A surface that mixes greasy side chains with charges of both signs is an awkward thing to bind. A partner has to cover the nonpolar parts without stranding a charge or facing it with another of the same sign. That was the problem posed by a largely helical site on a DUF1844 domain-containing protein from the FCB group of bacteria, and the binder was a nanobody. Every structure and outcome here was computed, and none was confirmed by experiment.

The target sequence: MAEETLSNEQQTELLFMQLVMMFQGMAMQQLGKVMNPMTQKVERDLGQAKNFIDLLSMLEAKTKGNLTDNEEKLLQQSLFDLRMNYVDEMKKADSPEESSESAENAEPKAPADTEETTESETTEGEDSAS

The starting nanobody: QVQLVESGGGLVQAGGTLKLSCAASGSISSIVLMAWYRQAPGKQRELVASITIYGEIEYADSVKGRFTISKDNAENTLYLRMNSLKPEDTAVYYCKAKSIFGSRATDYWGQGTQVTVSS

Co-folded model of the target and the binder:
Amino acid sequence: MAEETLSNEQQTELLFMQLVMMFQGMAMQQLGKVMNPMTQKVERDLGQAKNFIDLLSMLEAKTKGNLTDNEEKLLQQSLFDLRMNYVDEMKKADSPEESSESAENAEPKAPADTEETTESETTEGEDSAS
Amino acid sequence: QVQLVESGGGLVQAGGTLKLSCAASGSISSIVLMAWYRQAPGKQRELVASITIYGEIEYADSVKGRFTISKDNAENTLYLRMNSLKPEDTAVYYCKAKSIFGSRATDYWGQGTQVTVSS
């Protein structure tokens, strides 16, 4: 208890880790894992999720050799978890009806789901494997 | 827009080897997954192998240990090395790329390349 307030280095470490956690949270929101409190909806935008993951990847590259052990561990674990979640979510996005079915797709079209019909037209007529 | 062009198919004896290539061009920076699919006569198109932008690879059980997927990022070319080919591997092989733009996912397909394995 006789310790003073955090040292400058400890304070800087906490700020760095707070920054990492903030981008991780933003990425998790866009992966659809966390509700956006401002919209009161679970939002899912894999392009934005990738952007936040790429920002953290850039941060890792630019800080290489210049992090404390705690900072490096947090950043590496965050990137590992986010990348695995991104892969899982990207696999669920098996052509979500050519984005015409996404609620965020701004176009109010009839809800005719275009199945995954981007398949080759190598046969005459439509491929039912869509 | 992404264009995919497959090559390397042909006729081969059982037990033989082929290497398929798929050259990607266009808006390739948006590609997050590439894959090989195949469709045998009278059957549904099925996944053969896939690779993600983070290097995660999956294989269908029927080809595991015989086929190897790889990607040359400098050439933007996806490969499938097929060893120990069996007549059951006869199919049209298709290259697929999945792109993500914002909230939209789009699949692009090549025109396919025929692989025929004679017994």

Residues are numbered sequentially along each chain, not by an antibody scheme. All substitutions were in the nanobody, and each mutant was made from and compared with the parent, the best design up to that point.

The first mutant was Ile53Val/Ser103Asp/Arg104Ser. The binder's Ile53, in CDR2, lay against target Lys50. In CDR3, Ser103 grazed target Arg44 and Asp45, while Arg104 had no consistent partner. The trio came out behind in the prediction, with no reliable placement on the target. An aspartate near Asp45 may have been repelled, but the three effects could not be separated.

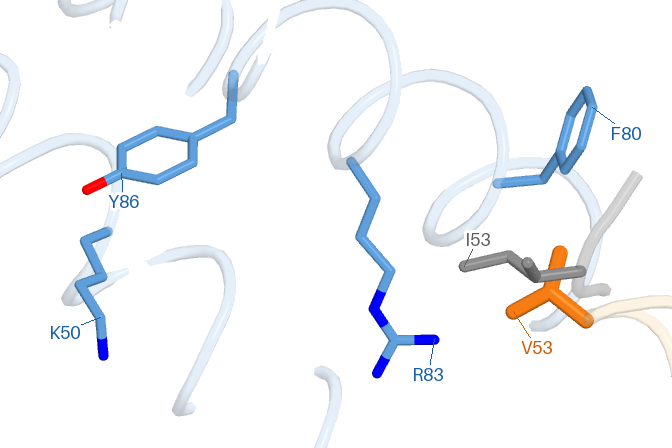
Ile53Val near target Lys50, Phe80, Arg83 and Tyr86, with the old side chain in gray, the new one in orange and target residues in blue. Here and below, any dashes link polar atoms that lie close in one sampled model; the text goes by what most predictions agree on, which may be fewer bonds.

Leu33Gly/Glu56Gly/Lys98Arg reached into all three binding loops. Leu33 rested on target Met90, Glu56 brushed target Val87, and Lys98 formed a salt bridge with target Asp94. These changes were expected to hurt, and the binding geometry became uncertain. Glycine has no side chain to cover a methionine, and two new glycines could also have loosened the loops.

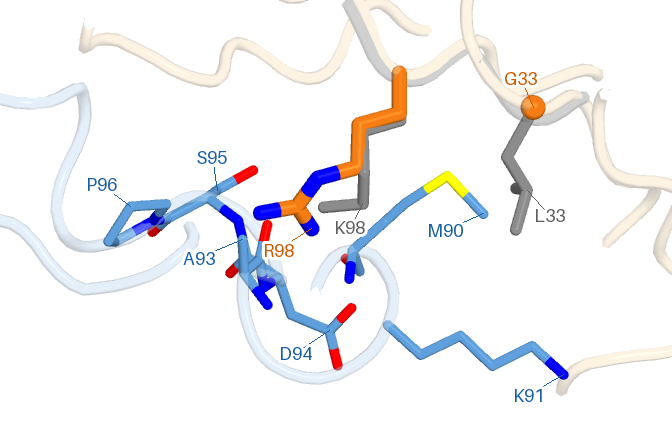
Lys98Arg and Leu33Gly, overlaid on the parent's pose, near target Met90, Lys91 and Asp94.

Tyr54Phe removed just a hydroxyl from a CDR2 ring that leaned on target Arg83 and Tyr86. The prediction put it behind the parent, without a dependable pose. Tyr54 had shown no hydrogen bond to the target, so the contacts did not explain the loss.

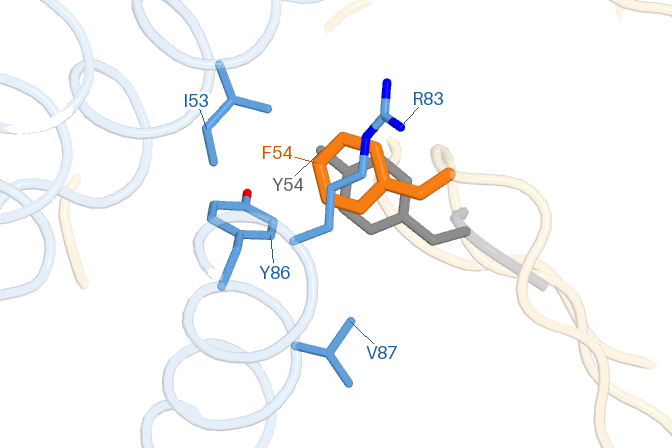
Tyr54Phe beside target Ile53, Arg83, Tyr86 and Val87.

In CDR1, Val32Gln replaced a small branched side chain that touched target Lys50, Tyr86 and Met90. This mutant came out ahead in the prediction and became the parent. The nanobody shifted, and Gln32 hydrogen-bonded to Tyr86 while still lying against Met90. Glutamine probably suited the spot because its methylenes can meet a nonpolar neighbor while its amide reaches a polar group.

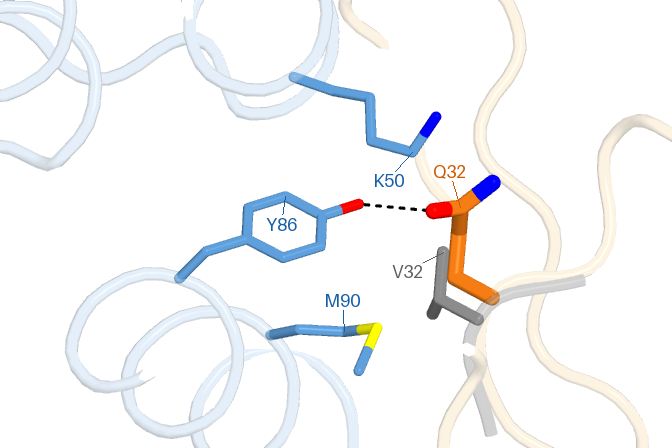
Val32Gln among target Lys50, Tyr86 and Met90.

Next came Tyr54Phe/Lys98Arg. In the new parent, Tyr54 contacted target Val87 as well as Arg83 and Tyr86, and Lys98 lay along target Met90 and Asp94, forming a salt bridge with the latter. The pair was expected to hurt. No trustworthy complex emerged to show whether arginine, which keeps the charge but has a broader tip, could have held that bridge.

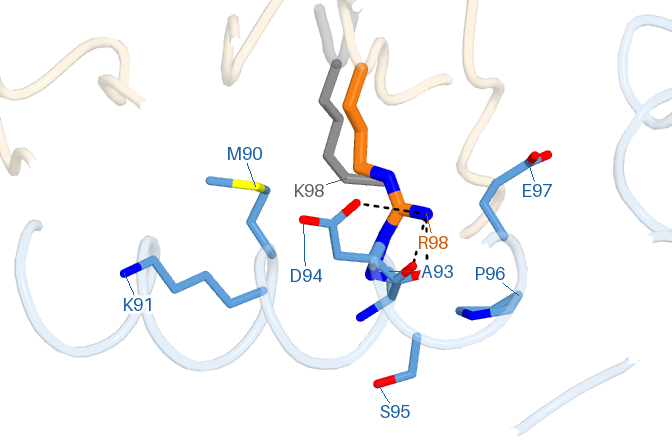
Lys98Arg near target Met90, Ala93, Asp94 and Glu97.

Tyr54Phe was then tried alone on the same parent, again altering the ring against target Arg83, Tyr86 and Val87. It too fell behind in the prediction, with its position unresolved. The preceding loss therefore could not simply be blamed on the arginine.

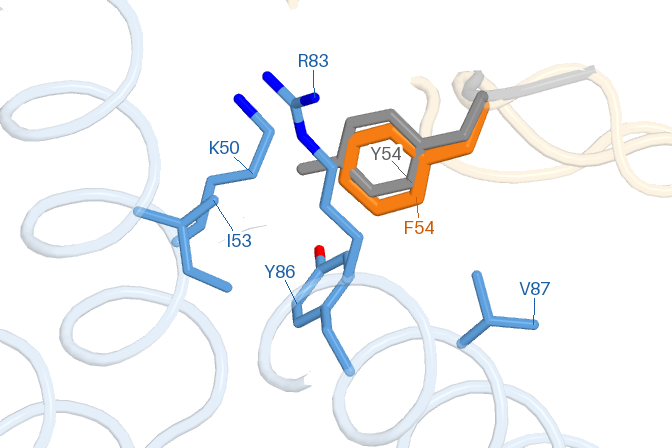
Tyr54Phe, overlaid on the parent's pose, near target Lys50, Arg83, Tyr86 and Val87.

Thr52Phe/Ala105Met/Asp107Glu enlarged three side chains. Thr52 sat against target Val87 and Met90, Ala105 had no stable contact in this parent, and Asp107 lay close to the like charge of target Asp94. The mutant came out far behind in the prediction and could not be docked convincingly. One plausible cause was a phenyl ring crowding a space that fitted threonine, though the other substitutions may have contributed.

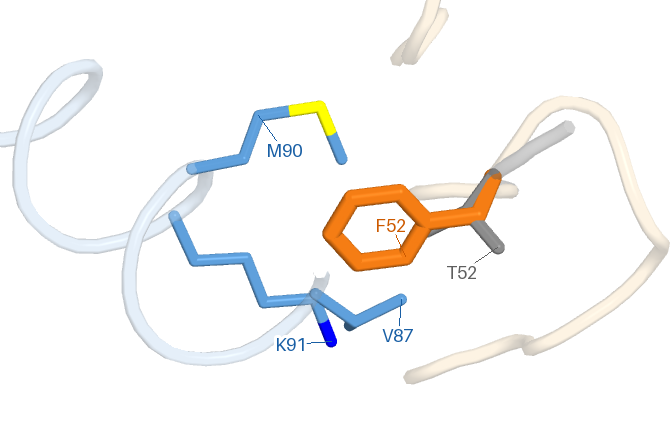
Thr52Phe, overlaid on the parent's pose, beside target Val87, Met90 and Lys91.

Lys98Leu/Ser103Arg moved a positive charge along CDR3. Lys98 had its contact with target Met90 and its salt bridge to Asp94, whereas Ser103 only skimmed target Asp45. The prediction was essentially level, so the parent stayed. In a shifted pose, Leu98 still touched Met90 and Asp94, and Arg103 formed a salt bridge with Asp45. One ion pair may have paid for the other, or the nonpolar stem of Lys98 may have mattered more than its charge.

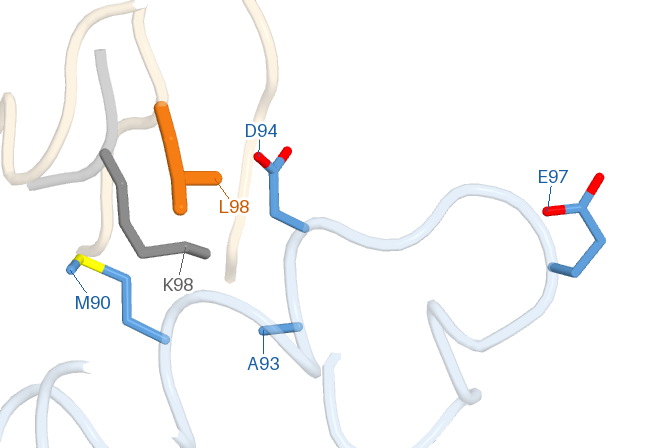
Lys98Leu near target Met90, Ala93, Asp94 and Glu97.

Ser50Asp/Asp107Ala added an acid in CDR2 and removed one from CDR3. Ser50 had no regular partner, and Asp107 was still near target Asp94. Together the substitutions were expected to help, and both were carried forward. The pose moved, Asp50 made a salt bridge with target Lys91, and Ala107 made no lasting contact. A new attraction and the relief of a repulsion were both reasonable explanations.

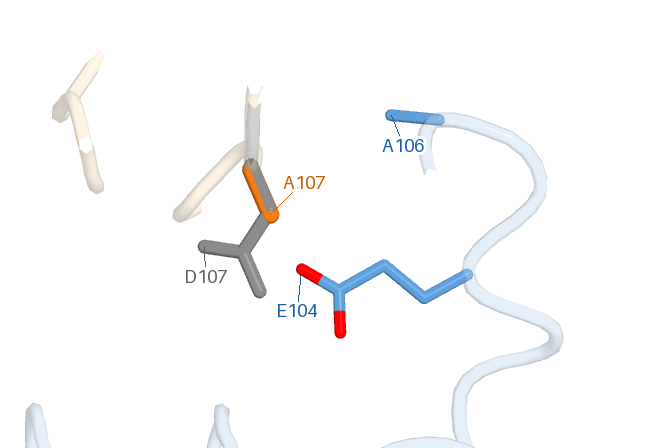
Asp107Ala, with the old binder overlaid on the new pose, near target Glu104 and Ala106.

Tyr54Phe returned on this background, where the tyrosine still met target Arg83, Tyr86 and Val87. It came out behind in the prediction. This time a pose could be read: Phe54 kept those neighbors and added target Lys50 and Ile53. The binder's Gly102 gained a backbone hydrogen bond to target Gly47, while its Glu56 lost contact with target Met84. Wider contact around the ring did not guarantee a better modelled interface.

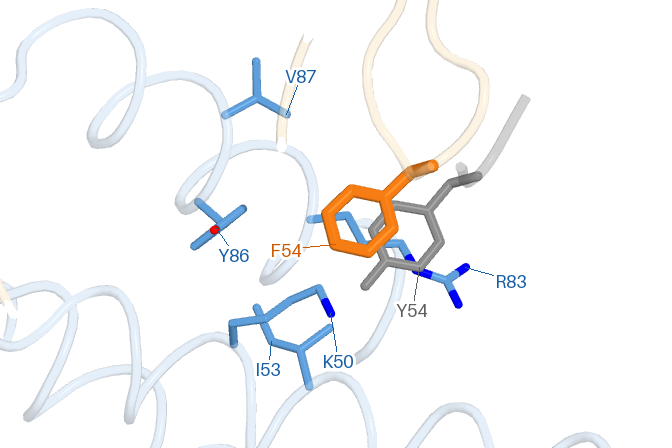
Tyr54Phe among target Lys50, Ile53, Arg83, Tyr86 and Val87.

Tyr54Asp/Lys98Arg exchanged that same ring for a short acid. It also changed a lysine that now touched target Met90 and hydrogen-bonded to the backbone of target Ala93. This combination was expected to hurt badly, and it left no credible pose. Aspartate might in principle pair with target Arg83, but it offers little surface for covering Tyr86 and Val87. The arginine's share remained unknown.

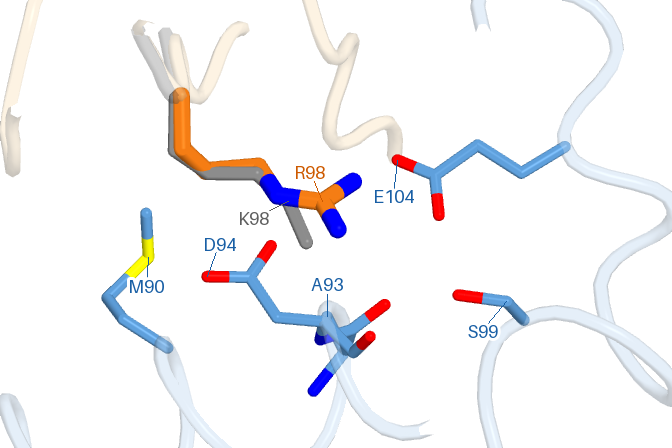
Lys98Arg, overlaid on the parent's pose, near target Met90, Ala93 and Asp94.

Ile100Phe put an aromatic ring in CDR3 where isoleucine had rested on target Met90. In the prediction, the parent stayed ahead. Phe100 lay against target Leu46 instead, and as the nanobody moved, its Tyr54 lost touch with target Val87. The larger side chain seemed to have gained one hydrophobic contact at the expense of others.

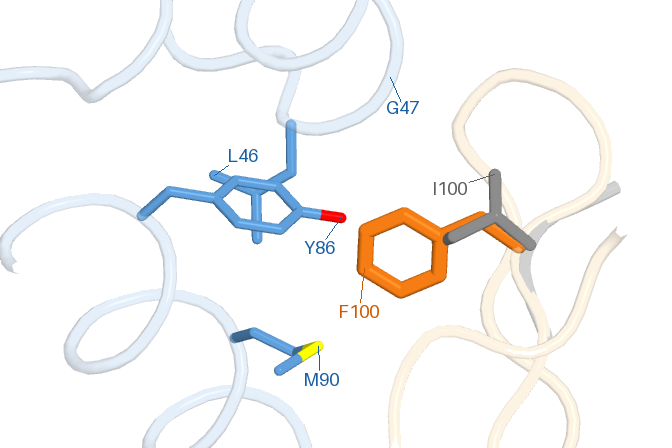
Ile100Phe, with the old binder overlaid on the new pose, near target Leu46, Gly47, Tyr86 and Met90.

Asp50Asn neutralized the binder's acid that paired with target Lys91, while keeping its shape. It made no appreciable difference to the prediction, and Asp50 was retained. The pose shifted and Asn50 only grazed Lys91. That salt bridge was apparently worth little alone, perhaps because exposed ion pairs compete with water.

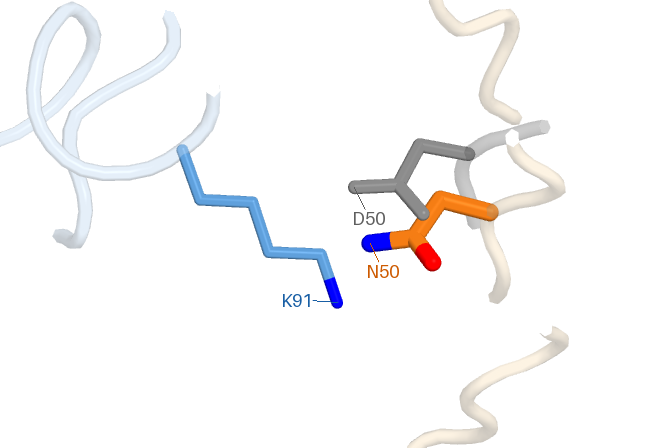
Asp50Asn beside target Lys91.

Phe101Arg/Ala107Asp changed two CDR3 residues that had no persistent contact with the target, restoring the original aspartate at 107. The mutant came out ahead in the prediction and took over as parent. Arg101 found no steady partner, and Asp107 just brushed target Ser95. In the shifted pose, however, the binder's Gly102 made a backbone-to-backbone hydrogen bond with target Gly47, and its Ser103 made a backbone hydrogen bond to target Asp45. The benefit may have been indirect, through the way the loop sat. It also cast doubt on repulsion at 107 as the explanation for the earlier gain.

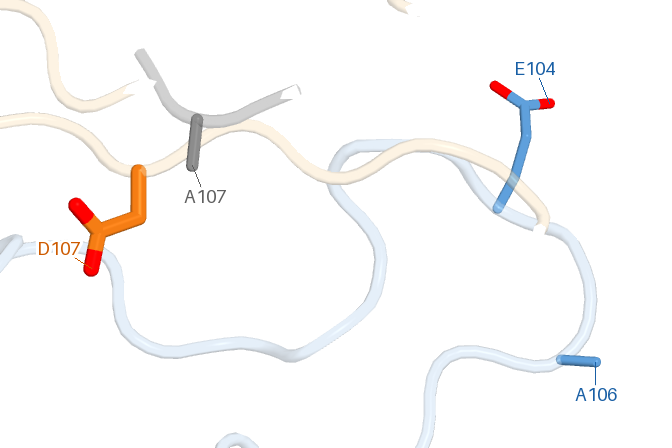
Ala107Asp near target Glu104 and Ala106.

In Gln32Met/Asp107Thr, the glutamine being replaced lay against target Tyr86 and Met90 and hydrogen-bonded to Tyr86. The aspartate had only its light touch on target Ser95. The prediction placed this mutant far behind, with no well-defined complex. Methionine has similar reach but lacks the amide, so a lost hydrogen bond was a likely factor, although Thr107 was never tested separately.

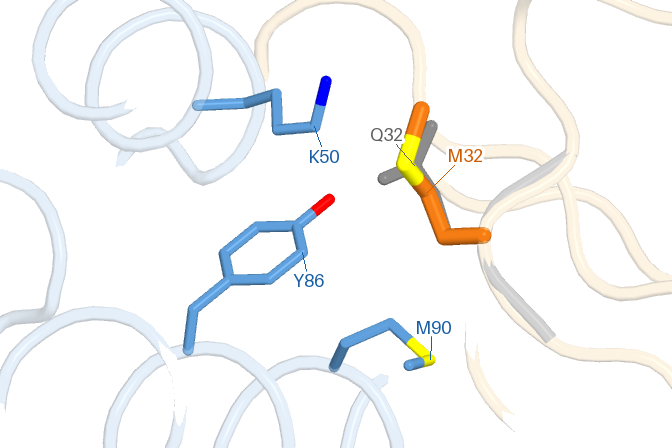
Gln32Met, overlaid on the parent's pose, among target Lys50, Tyr86 and Met90.

Ile53Val/Tyr54Phe/Ala105Ile combined changes in CDR2 and CDR3. The binder's Ile53 contacted target Lys50, Tyr54 met target Arg83, Tyr86 and Val87, and Ala105 now touched target Ala93. The set was expected to help, and all three were kept. With another shift in pose, Val53 eased away from Lys50, while Phe54 added target Lys50 and Ile53 to the ring's neighbors. Ile105 reached both Ala93 and Thr118 of the target. Phe54 had made the same contacts in a losing mutant, so they alone could not explain the gain. The smaller neighbor, the added bulk at 105 or the rearranged CDR3 may have made the difference.

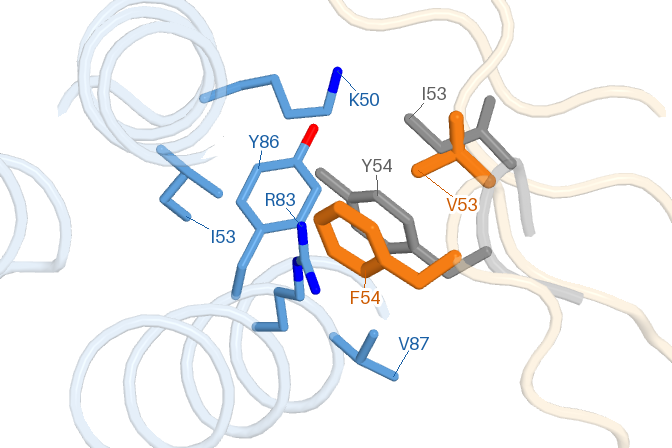
Tyr54Phe and Ile53Val near target Lys50, Ile53, Arg83, Tyr86 and Val87.

That mutant was the best design overall, carrying Val32Gln/Ser50Asp/Ile53Val/Tyr54Phe/Phe101Arg/Ala105Ile. It came out far ahead of the starting nanobody in the prediction, although confidence in its modelled interface was only moderate.

The final sequence: QVQLVESGGGLVQAGGTLKLSCAASGSISSIQLMAWYRQAPGKQRELVADITVFGEIEYADSVKGRFTISKDNAENTLYLRMNSLKPEDTAVYYCKAKSIRGSRITDYWGQGTQVTVSS

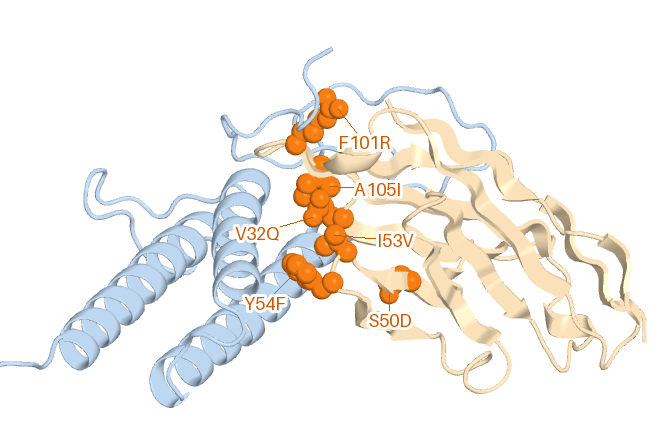
The whole final complex, with the target in pale blue, the binder in pale orange and side chains that differ from the start as orange spheres.

Above all, the predictions favored covering the target's helical patch of Tyr86, Val87 and Met90 with side chains of the right size. Binder Leu33, Thr52, Ile100 and the stem of Lys98 gathered around Met90. Glutamine at 32, the one substitution that won on its own, added a hydrogen bond to Tyr86. Position 54 suited an aromatic ring, with tyrosine the safer choice and phenylalanine coming out ahead only alongside Val53 and Ile105.

Around that core, the favored design set binder Asp50 and Glu58 against target Lys91, and binder Lys96 and Lys98 against target Asp94, though the bridges from 50 and 98 each seemed replaceable. It also held the CDR3 loop at 102 and 103 against target Gly47 and Asp45 through backbone hydrogen bonds. The predictions argued against phenylalanine at 100. Less firmly, since these came only in combinations, they argued against methionine at 32, glycine at 33, a bulky ring at 52, an acid at 54 and arginine at 98.